Target, a bacterial plasmid maintenance system killer protein: MIRSIRHKALRAYWIEGRTRGLNAEWLTRSAVILDALDSAVSPEDMDIPGLRFHRLKREMADRFSVRLTGNWRVTFAWSEQDAIDIDIEDYH

Starting antibody Fv: VH: EVQLVQSGAEVKKPGESLKISCKGSGYTFTSRPIGWVRQMPGKGLEWMGYIEPRDDETRYSEKFKVQVTISADKSISTAYLQWSSLKASDTAMYYCARVQYLEITGILLLVWGQGTLVTVSS VL: DIVMTQTPLSLSVTPGQPASISCRSSQSLVYSYGLNALHWYLQKPGQSPQLLIYEASTRRSGVPDRFSGSGSGTDFTLKISRVEAEDVGVYYCMQSLEGLATFGQGTKVEIK

Backbone model:
Amino acid sequence: MIRSIRHKALRAYWIEGRTRGLNAEWLTRSAVILDALDSAVSPEDMDIPGLRFHRLKREMADRFSVRLTGNWRVTFAWSEQDAIDIDIEDYH
Amino acid sequence: EVQLVQSGAEVKKPGESLKISCKGSGYTFTSRPIGWVRQMPGKGLEWMGYIEPRDDETRYSEKFKVQVTISADKSISTAYLQWSSLKASDTAMYYCARVQYLEITGILLLVWGQGTLVTVSS
Amino acid sequence: DIVMTQTPLSLSVTPGQPASISCRSSQSLVYSYGLNALHWYLQKPGQSPQLLIYEASTRRSGVPDRFSGSGSGTDFTLKISRVEAEDVGVYYCMQSLEGLATFGQGTKVEIK
Repeated sequence: MIRSIRHKALRAYWIEGRTRGLNAEWLTRSAVILDALDSAVSPEDMDIPGLRFHRLKREMADRFSVRLTGNWRVTFAWSEQDAIDIDIEDYH
Repeated sequence: EVQLVQSGAEVKKPGESLKISCKGSGYTFTSRPIGWVRQMPGKGLEWMGYIEPRDDETRYSEKFKVQVTISADKSISTAYLQWSSLKASDTAMYYCARVQYLEITGILLLVWGQGTLVTVSS
Repeated sequence: DIVMTQTPLSLSVTPGQPASISCRSSQSLVYSYGLNALHWYLQKPGQSPQLLIYEASTRRSGVPDRFSGSGSGTDFTLKISRVEAEDVGVYYCMQSLEGLATFGQGTKVEIK
């Protein structure tokens, strides 16, 4: 399940359905990713074709990433059965 | 549309049992806790506790932990609030609400049922 | 246990005038990202409660901008810049830091 979202606009979207403040080209993909995260019981459940799931490295080795659009990613950590600290990052 | 629809008003006598219901629709019922809020006549809101329908784990506020039972039947997307022996002091409006998690332990109540009035009198 | 205290308990306001409601917690409500686990609800006469403001200052979508929330830690304020007839009802602050919520006593707002 989703427990916490760091990204302000994504957080407001998830909490109350606010679409204002989200990049319009992210909206459909964000909805799919958040629904999958909410249904997941482990980070590996996000290993879905087309999402480019992987664990991040170094100081971020406790975090995971899926592709949003282009170079943008949804990143998150995991605690028990819940996704935490969900964010949107521009990544190289 | 996410909705919580509660069972109808009840008129009961002291000592009787009661089970009121809260049916969720428009979302995956097991994805969110259902909580209960009491409002005695002319009084404020009181948090009673909640249930996780996924594993039936309940958490009660200390005041209510021995007074009521919170349960769920996920096969029909329904949460329940139950008394084994009603008292006149149980006369109140009872709301269910869908719990939205904020962070690890934070909660928010975005979606509320319409309320169930319970009257307990001789 | 976290105790929530609202003041005033009742408020009678001339239409178009400002209103201010205070909420104090017995413990700091700061949690992740510097946000506060403090929320404001309105219960209009004969209705279920409805969320106005969450995390101290974030106005729910569809709530008029005459409503604003402020504060951090233990002291919080809800302000209505110009009270309208539809704003009558009972306002509750709620903390949710410990996974169990606690409401304040409520502030009844009336038009005089």

All structures and binding effects described here were computed, not measured. Heavy- and light-chain residues carry the prefixes H: and L:, and target residues carry none. Numbering runs sequentially along each chain rather than following an antibody scheme.

The starting site centred on the target's N-terminal segment and the helix after it. On the helix, Ile15 lay against H:Leu102, H:Leu110 and L:Tyr54, Arg11 paired with L:Glu55, and Glu16 formed hydrogen bonds with L:Tyr54 and the backbone of L:Ser61. At the N-terminus, H:Arg54 and H:Tyr101 touched Met1, while H:Glu103 made a main-chain hydrogen bond with Arg3. Elsewhere, H:Arg32 rested on Trp14 and paired with Asp38, and L:Tyr33 hydrogen-bonded to Asp85.

## Mutant 1

For H:R54M/L:Y54V/L:S61A, the computed result was far weaker binding than that of the starting design, which remained the running best. The mutant could not be placed reliably on the target, so its contacts were unknown. Valine has neither the ring nor the hydroxyl of the framework residue L:Tyr54, which had engaged Ile15 and Glu16. That loss was a plausible cause, although the other mutations also altered contact residues.

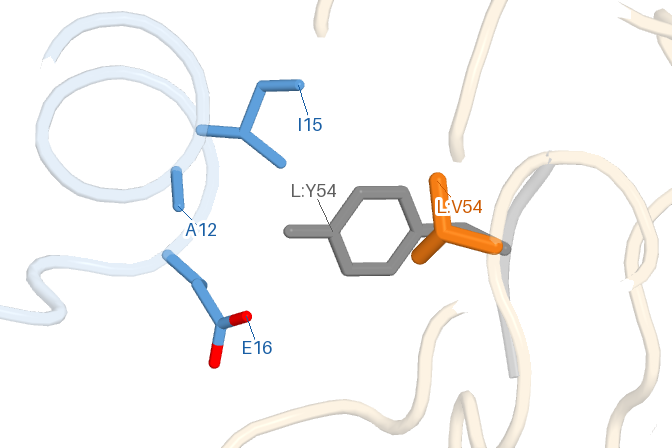
L:Y54V laid onto the earlier pose near Ala12, Ile15 and Glu16, with the old side chain gray, the new one orange and target residues blue. Only one of the repeated predictions is pictured each time, with dashes for its possible hydrogen bonds; the text goes by what most predictions agree on, which may be fewer bonds.

## Mutant 2

What L:R60K/L:S61T did to predicted binding was leave it about the same. L:Lys60 only grazed Glu16 and Arg18, as the arginine had. L:Thr61 kept the backbone hydrogen bond to Glu16 and added one from its side chain, without evident benefit. These conservative exchanges in CDR-L2 were not carried forward.

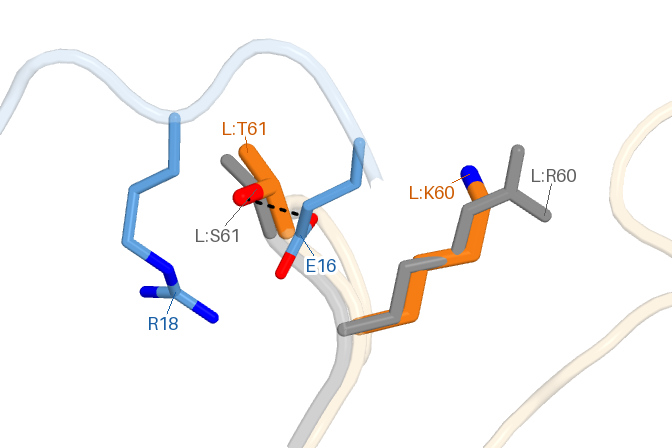
L:R60K/L:S61T with Glu16 and Arg18.

## Mutant 3

With H:R54N/L:L35I/L:Y54E, predicted affinity fell far below that of the running best, and no dependable complex emerged. L:Leu35 had only brushed Arg11, and H:Arg54 had touched Met1. Glutamate in place of L:Tyr54 would take a ring away from Ile15 and put a negative charge beside Glu16, making it the likeliest of the three to have done harm.

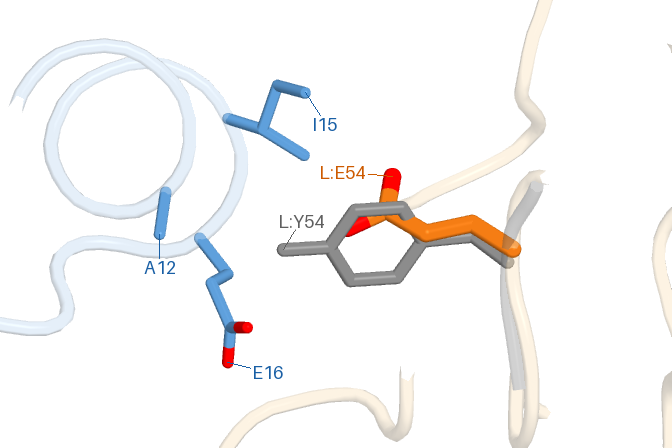
L:Y54E superimposed on the earlier pose, with Ala12, Ile15 and Glu16.

## Mutant 4

The H:L102R/L:S32K mutant was predicted to associate with the target more readily, and it became the running best. In CDR-L1, L:Lys32 formed a salt bridge with Asp85, where the short serine had made no lasting contact. In CDR-H3, H:Arg102 gave up the leucine's packing against Ile15 and lay loosely near Ile2 and Arg3.

Neighbouring contacts shifted too. H:Ile104 gained packing against Ser4, L:Tyr33 against Asp85 and L:Leu35 against Arg11, while H:Arg32 left Trp14 and H:Tyr101 left Met1. The new charge pair may have helped, but neither mutation was tested alone.

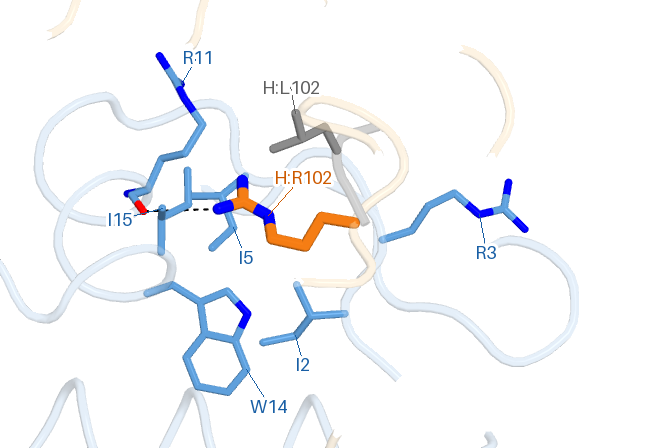
H:L102R with Ile2, Arg3, Ile5, Arg11, Trp14 and Ile15.

## Mutant 5

Computation for H:R32L/H:L108Y/L:S61R gave far weaker binding, with no trustworthy bound structure. Leucine could not replace the salt bridge from H:Arg32 to Asp38. Larger side chains might also have crowded Ile15, where H:Leu108 had packed, and Glu16, which the small L:Ser61 by now held through both backbone and hydroxyl.

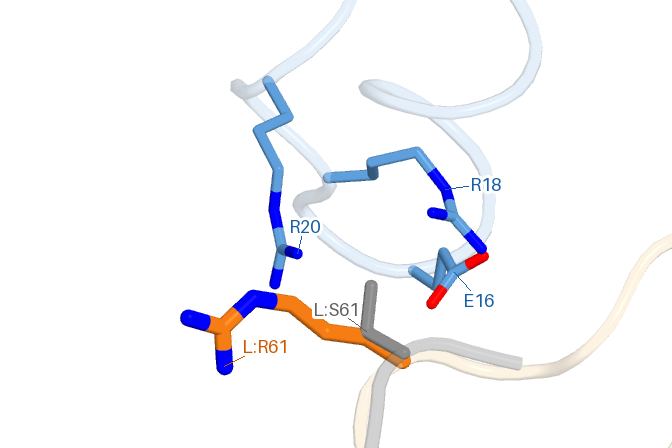
L:S61R laid onto the earlier pose, with Glu16, Arg18 and Arg20.

## Mutant 6

The predicted effect of H:I104V/L:L35F was to weaken binding greatly, leaving the mutant's position uncertain. H:Ile104 had lain against Ser4 and Ile5, and L:Leu35 against Arg11. Both mutations preserved hydrophobicity, suggesting a problem of shape: valine may have left a gap, or the rigid phenyl ring may have fitted poorly beside Arg11.

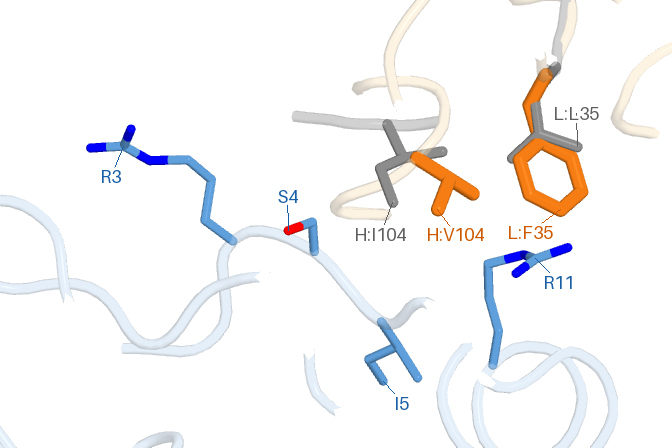
H:I104V/L:L35F placed on the earlier pose, with Arg3, Ser4, Ile5 and Arg11.

## Mutant 7

With H:E52F/H:R102P/L:K32L, predicted affinity stayed near that of the running best, which was kept. Neither H:Glu52 nor its replacement steadily touched the target, and H:Pro102 lost only glancing contacts. L:Leu32 traded the Asp85 salt bridge for a faint contact with Ser4, while H:Ile104 left Ser4 and L:Ser61 lost its side-chain bond to Glu16. The salt bridge thus seemed dispensable here, unless another mutation compensated.

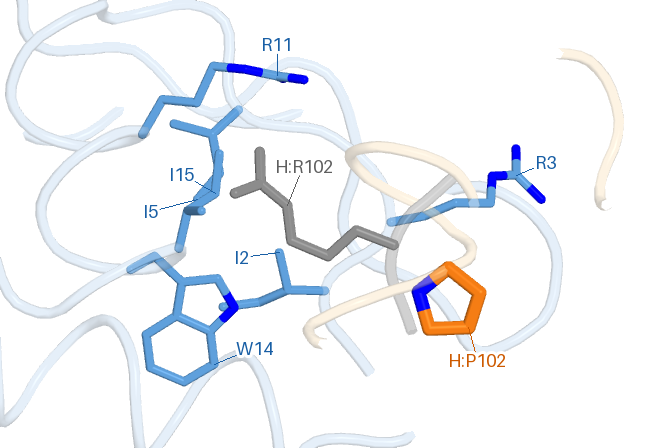
H:R102P with Ile2, Arg3, Ile5, Arg11, Trp14 and Ile15.

## Mutant 8

The L:Y54R/L:E55D/L:R60Y mutant was expected to associate far less readily than the running best, and its contacts could not be assigned. Aspartate at L:55 kept the charge but perhaps lacked the reach to pair with Arg11, whereas L:Arg60 had been only peripheral. Valine, glutamate and arginine at L:54 had now each accompanied a large loss, suggesting a need for tyrosine against Ile15 and Glu16, although none had been tried alone.

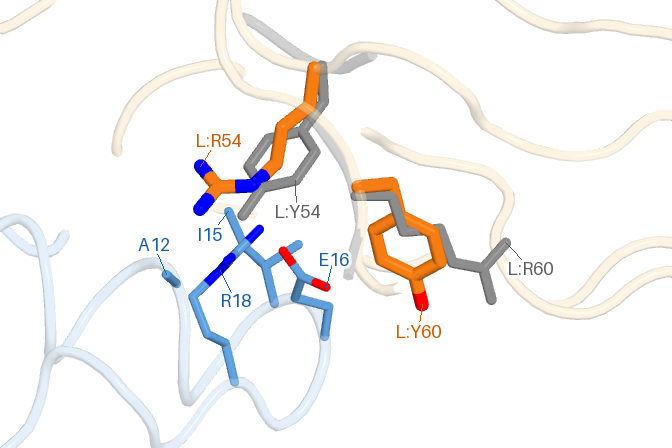
L:Y54R/L:R60Y laid onto the earlier pose, with Ala12, Ile15, Glu16 and Arg18.

## Mutant 9

For H:Y101F/L:T58D, computed binding was weaker, and the running best stood. Neither original residue had a persistent contact in that design. H:Phe101 settled against Ile2, Trp14 and Ile15, and L:Asp58 formed a salt bridge with Arg18. Both interactions looked chemically favorable, so the contacts did not explain the loss.

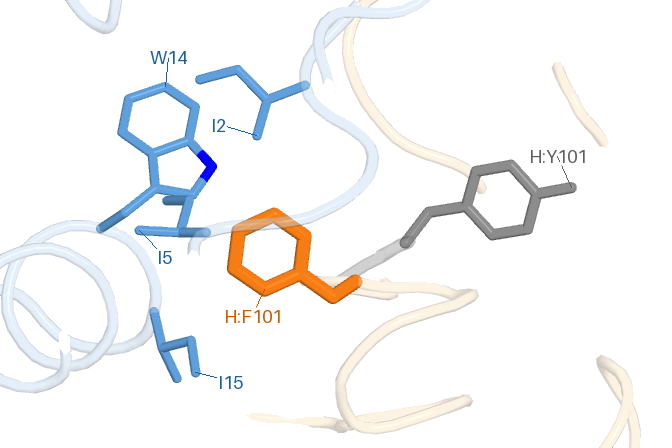
H:Y101F with Ile2, Ile5, Trp14 and Ile15.

## Mutant 10

What H:Q100P/H:T105D/L:T58D did to modelled binding was strengthen it, and all three mutations entered the running best. H:Pro100 packed against Ile15, where glutamine had only skimmed Trp14 and Ile15. H:Asp105 lost the threonine's contact with Ile15, and L:Asp58 again paired with Arg18. Meanwhile H:Arg102 reached Met1, H:Ile104 left Ser4, and the bridge from L:Lys32 to Asp85 lapsed.

Proline restricts the backbone and may have steadied CDR-H3. Since L:T58D had appeared in both a loss and a gain, its salt bridge alone could not account for the two outcomes.

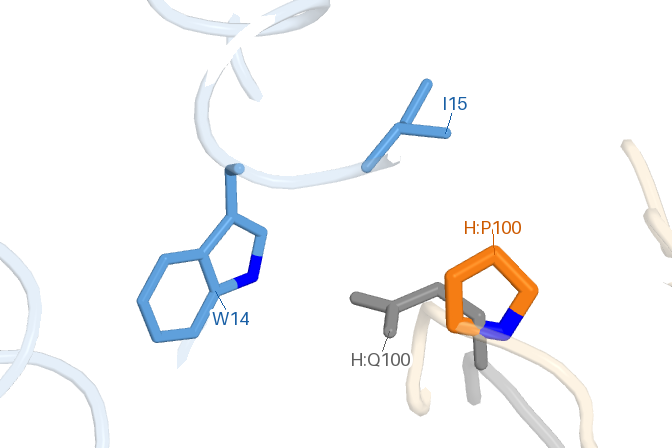
H:Q100P with Trp14 and Ile15.

## Mutant 11

With H:E52D/H:Y101F, predicted affinity improved, giving a new running best. H:Tyr101 had by then been touching Trp14 and Ile15. Phenylalanine kept both and added Ile2, Arg3, Ser4, Ile5 and Arg11, lodging between the N-terminal segment and the helix. H:Pro100 gained a backbone hydrogen bond to Trp14, H:Arg102 packed against Ile2, and L:Lys32 recovered Asp85.

Removing the hydroxyl probably made the ring easier to bury. The contrast with mutant 9 suggested that this benefit depended on the surrounding loop, now carrying H:Pro100 and H:Asp105. H:Asp52, like the glutamate, made no stable contact, but it could have contributed indirectly.

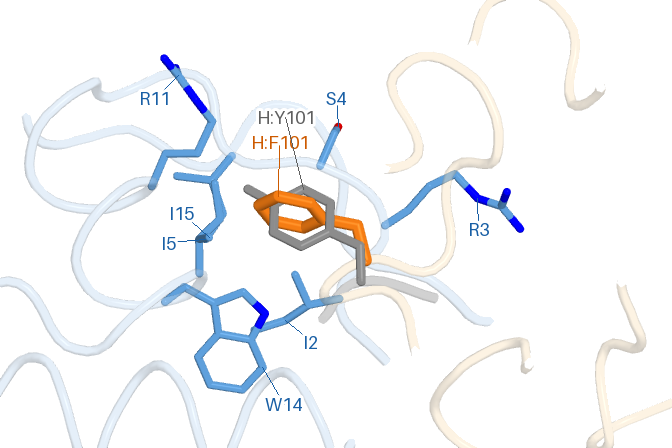
H:Y101F with Ile2, Arg3, Ser4, Ile5, Arg11, Trp14 and Ile15.

## Mutant 12

The H:D56S/H:R102L/H:E103S mutant was predicted to associate less readily than the running best. Despite the nearby positive charge of Arg3, H:Arg102 had come to lie along Met1, Ile2 and Arg3, with a main-chain bond to Ile2 and a salt bridge to Asp82. Leucine retained only Met1. H:Ser103 still touched Arg3 but lost the main-chain bond, and H:Phe101 withdrew from Arg3 and Ser4. With H:56 making no steady contact in either form, a loosened CDR-H3 was the likely explanation.

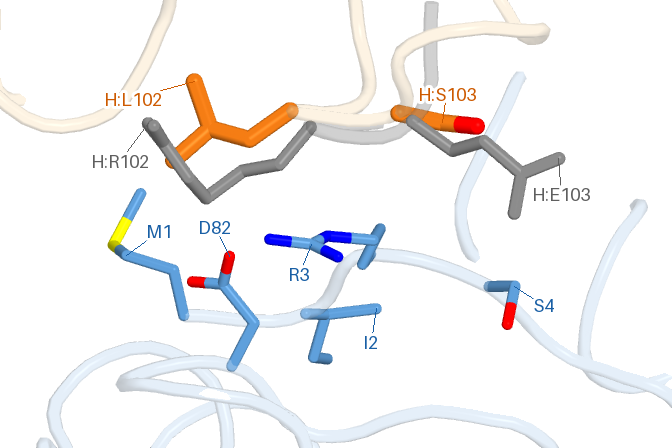
H:R102L/H:E103S with Met1, Ile2, Arg3, Ser4 and Asp82.

## Mutant 13

Computation for H:R102K/H:L110G gave far weaker binding. H:Lys102 preserved the charge yet touched only Met1, and glycine removed the packing of H:Leu110 against Glu16. H:Arg32 exchanged its Asp38 salt bridge for a bond to the Trp14 backbone, H:Glu103 lost its main-chain bond to Arg3, and L:Lys32 lost Asp85. Either the missing guanidinium group or the flexibility of glycine could have unsettled the loop and its neighbours.

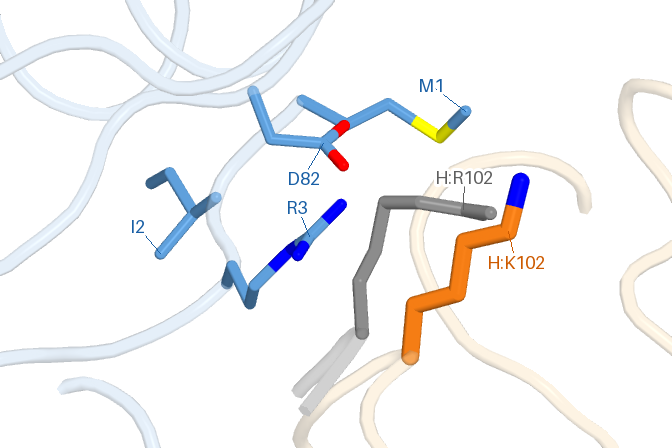
H:R102K with Met1, Ile2, Arg3 and Asp82.

## Mutant 14

The modelled effect of H:R54N/H:P100R/H:R102Y was to weaken binding sharply, and no reliable arrangement was found. Both replaced arginines had paired with Asp82, and H:Arg54 had also touched Met1 and Gln81. Neutral residues could not supply those salt bridges, and a long, charged arginine probably suited the space beside Trp14 and Ile15 less well than the compact H:Pro100.

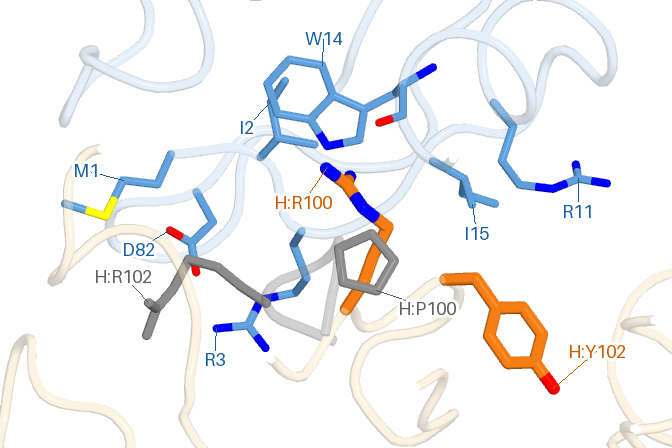
H:P100R/H:R102Y laid onto the earlier pose, with Met1, Ile2, Arg3, Arg11, Trp14, Ile15 and Asp82.

## Mutant 15

With H:R32W/H:E103Q/H:L110Y, predicted affinity was greatly diminished relative to the running best. H:Trp32 still lay against Trp14 but had no salt bridge to Asp38. H:Gln103 lost both packing and main-chain bonding to Arg3 and merely brushed Asp82, while H:Phe101 left Ser4. H:Tyr110 maintained the contact with Glu16, so the lost polar interactions were the more apparent suspects.

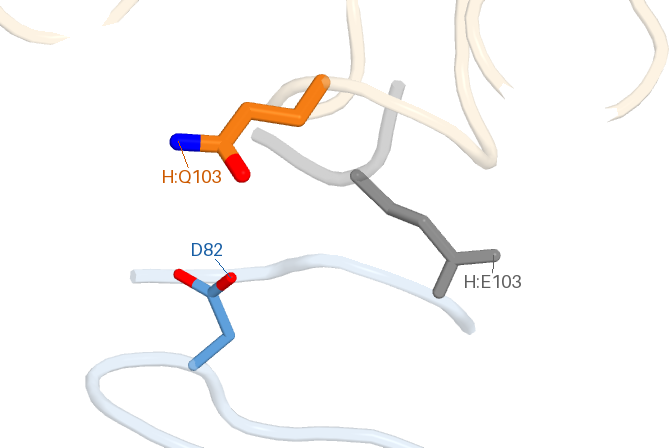
H:E103Q near Asp82, with the earlier binder laid onto the new pose.

## The final design

The best design was mutant 11, predicted to bind far more tightly than the start. It carried H:E52D/H:Q100P/H:Y101F/H:L102R/H:T105D/L:S32K/L:T58D.

Final sequence: VH: EVQLVQSGAEVKKPGESLKISCKGSGYTFTSRPIGWVRQMPGKGLEWMGYIDPRDDETRYSEKFKVQVTISADKSISTAYLQWSSLKASDTAMYYCARVPFREIDGILLLVWGQGTLVTVSS VL: DIVMTQTPLSLSVTPGQPASISCRSSQSLVYKYGLNALHWYLQKPGQSPQLLIYEASDRRSGVPDRFSGSGSGTDFTLKISRVEAEDVGVYYCMQSLEGLATFGQGTKVEIK

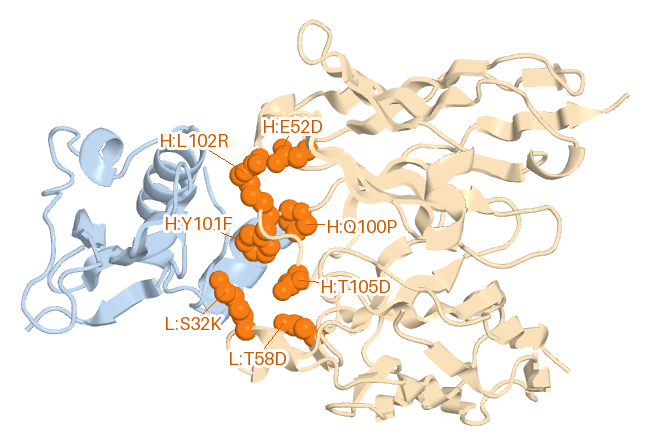
The final complex, with the target pale blue, the binder pale orange and side chains that differ from the start as orange spheres.

The predictions favored a hydrophobic centre surrounded by complementary charges. In CDR-H3, this meant phenylalanine at H:101 between the N-terminal segment and the helix, supported by proline at H:100, with H:Arg102 and H:Glu103 bonding to the target's main chain. Leucines at H:108 and H:110 and tyrosine at L:54 covered Ile15 and Glu16, and serine or threonine suited L:61. Around them, H:Arg32 met Asp38, H:Arg54 and H:Arg102 met Asp82, L:Glu55 met Arg11, and L:Asp58 met Arg18. L:Tyr33 and the seemingly less essential L:Lys32 engaged Asp85.

The predictions disfavored mutants that replaced L:Tyr54, removed the charges facing Asp38 or Asp82, disturbed the main-chain bond to Arg3, or added bulk at L:35, L:61 or H:108. Because every mutant combined several mutations, these preferences remained inferences, and their value could depend on the surrounding loop.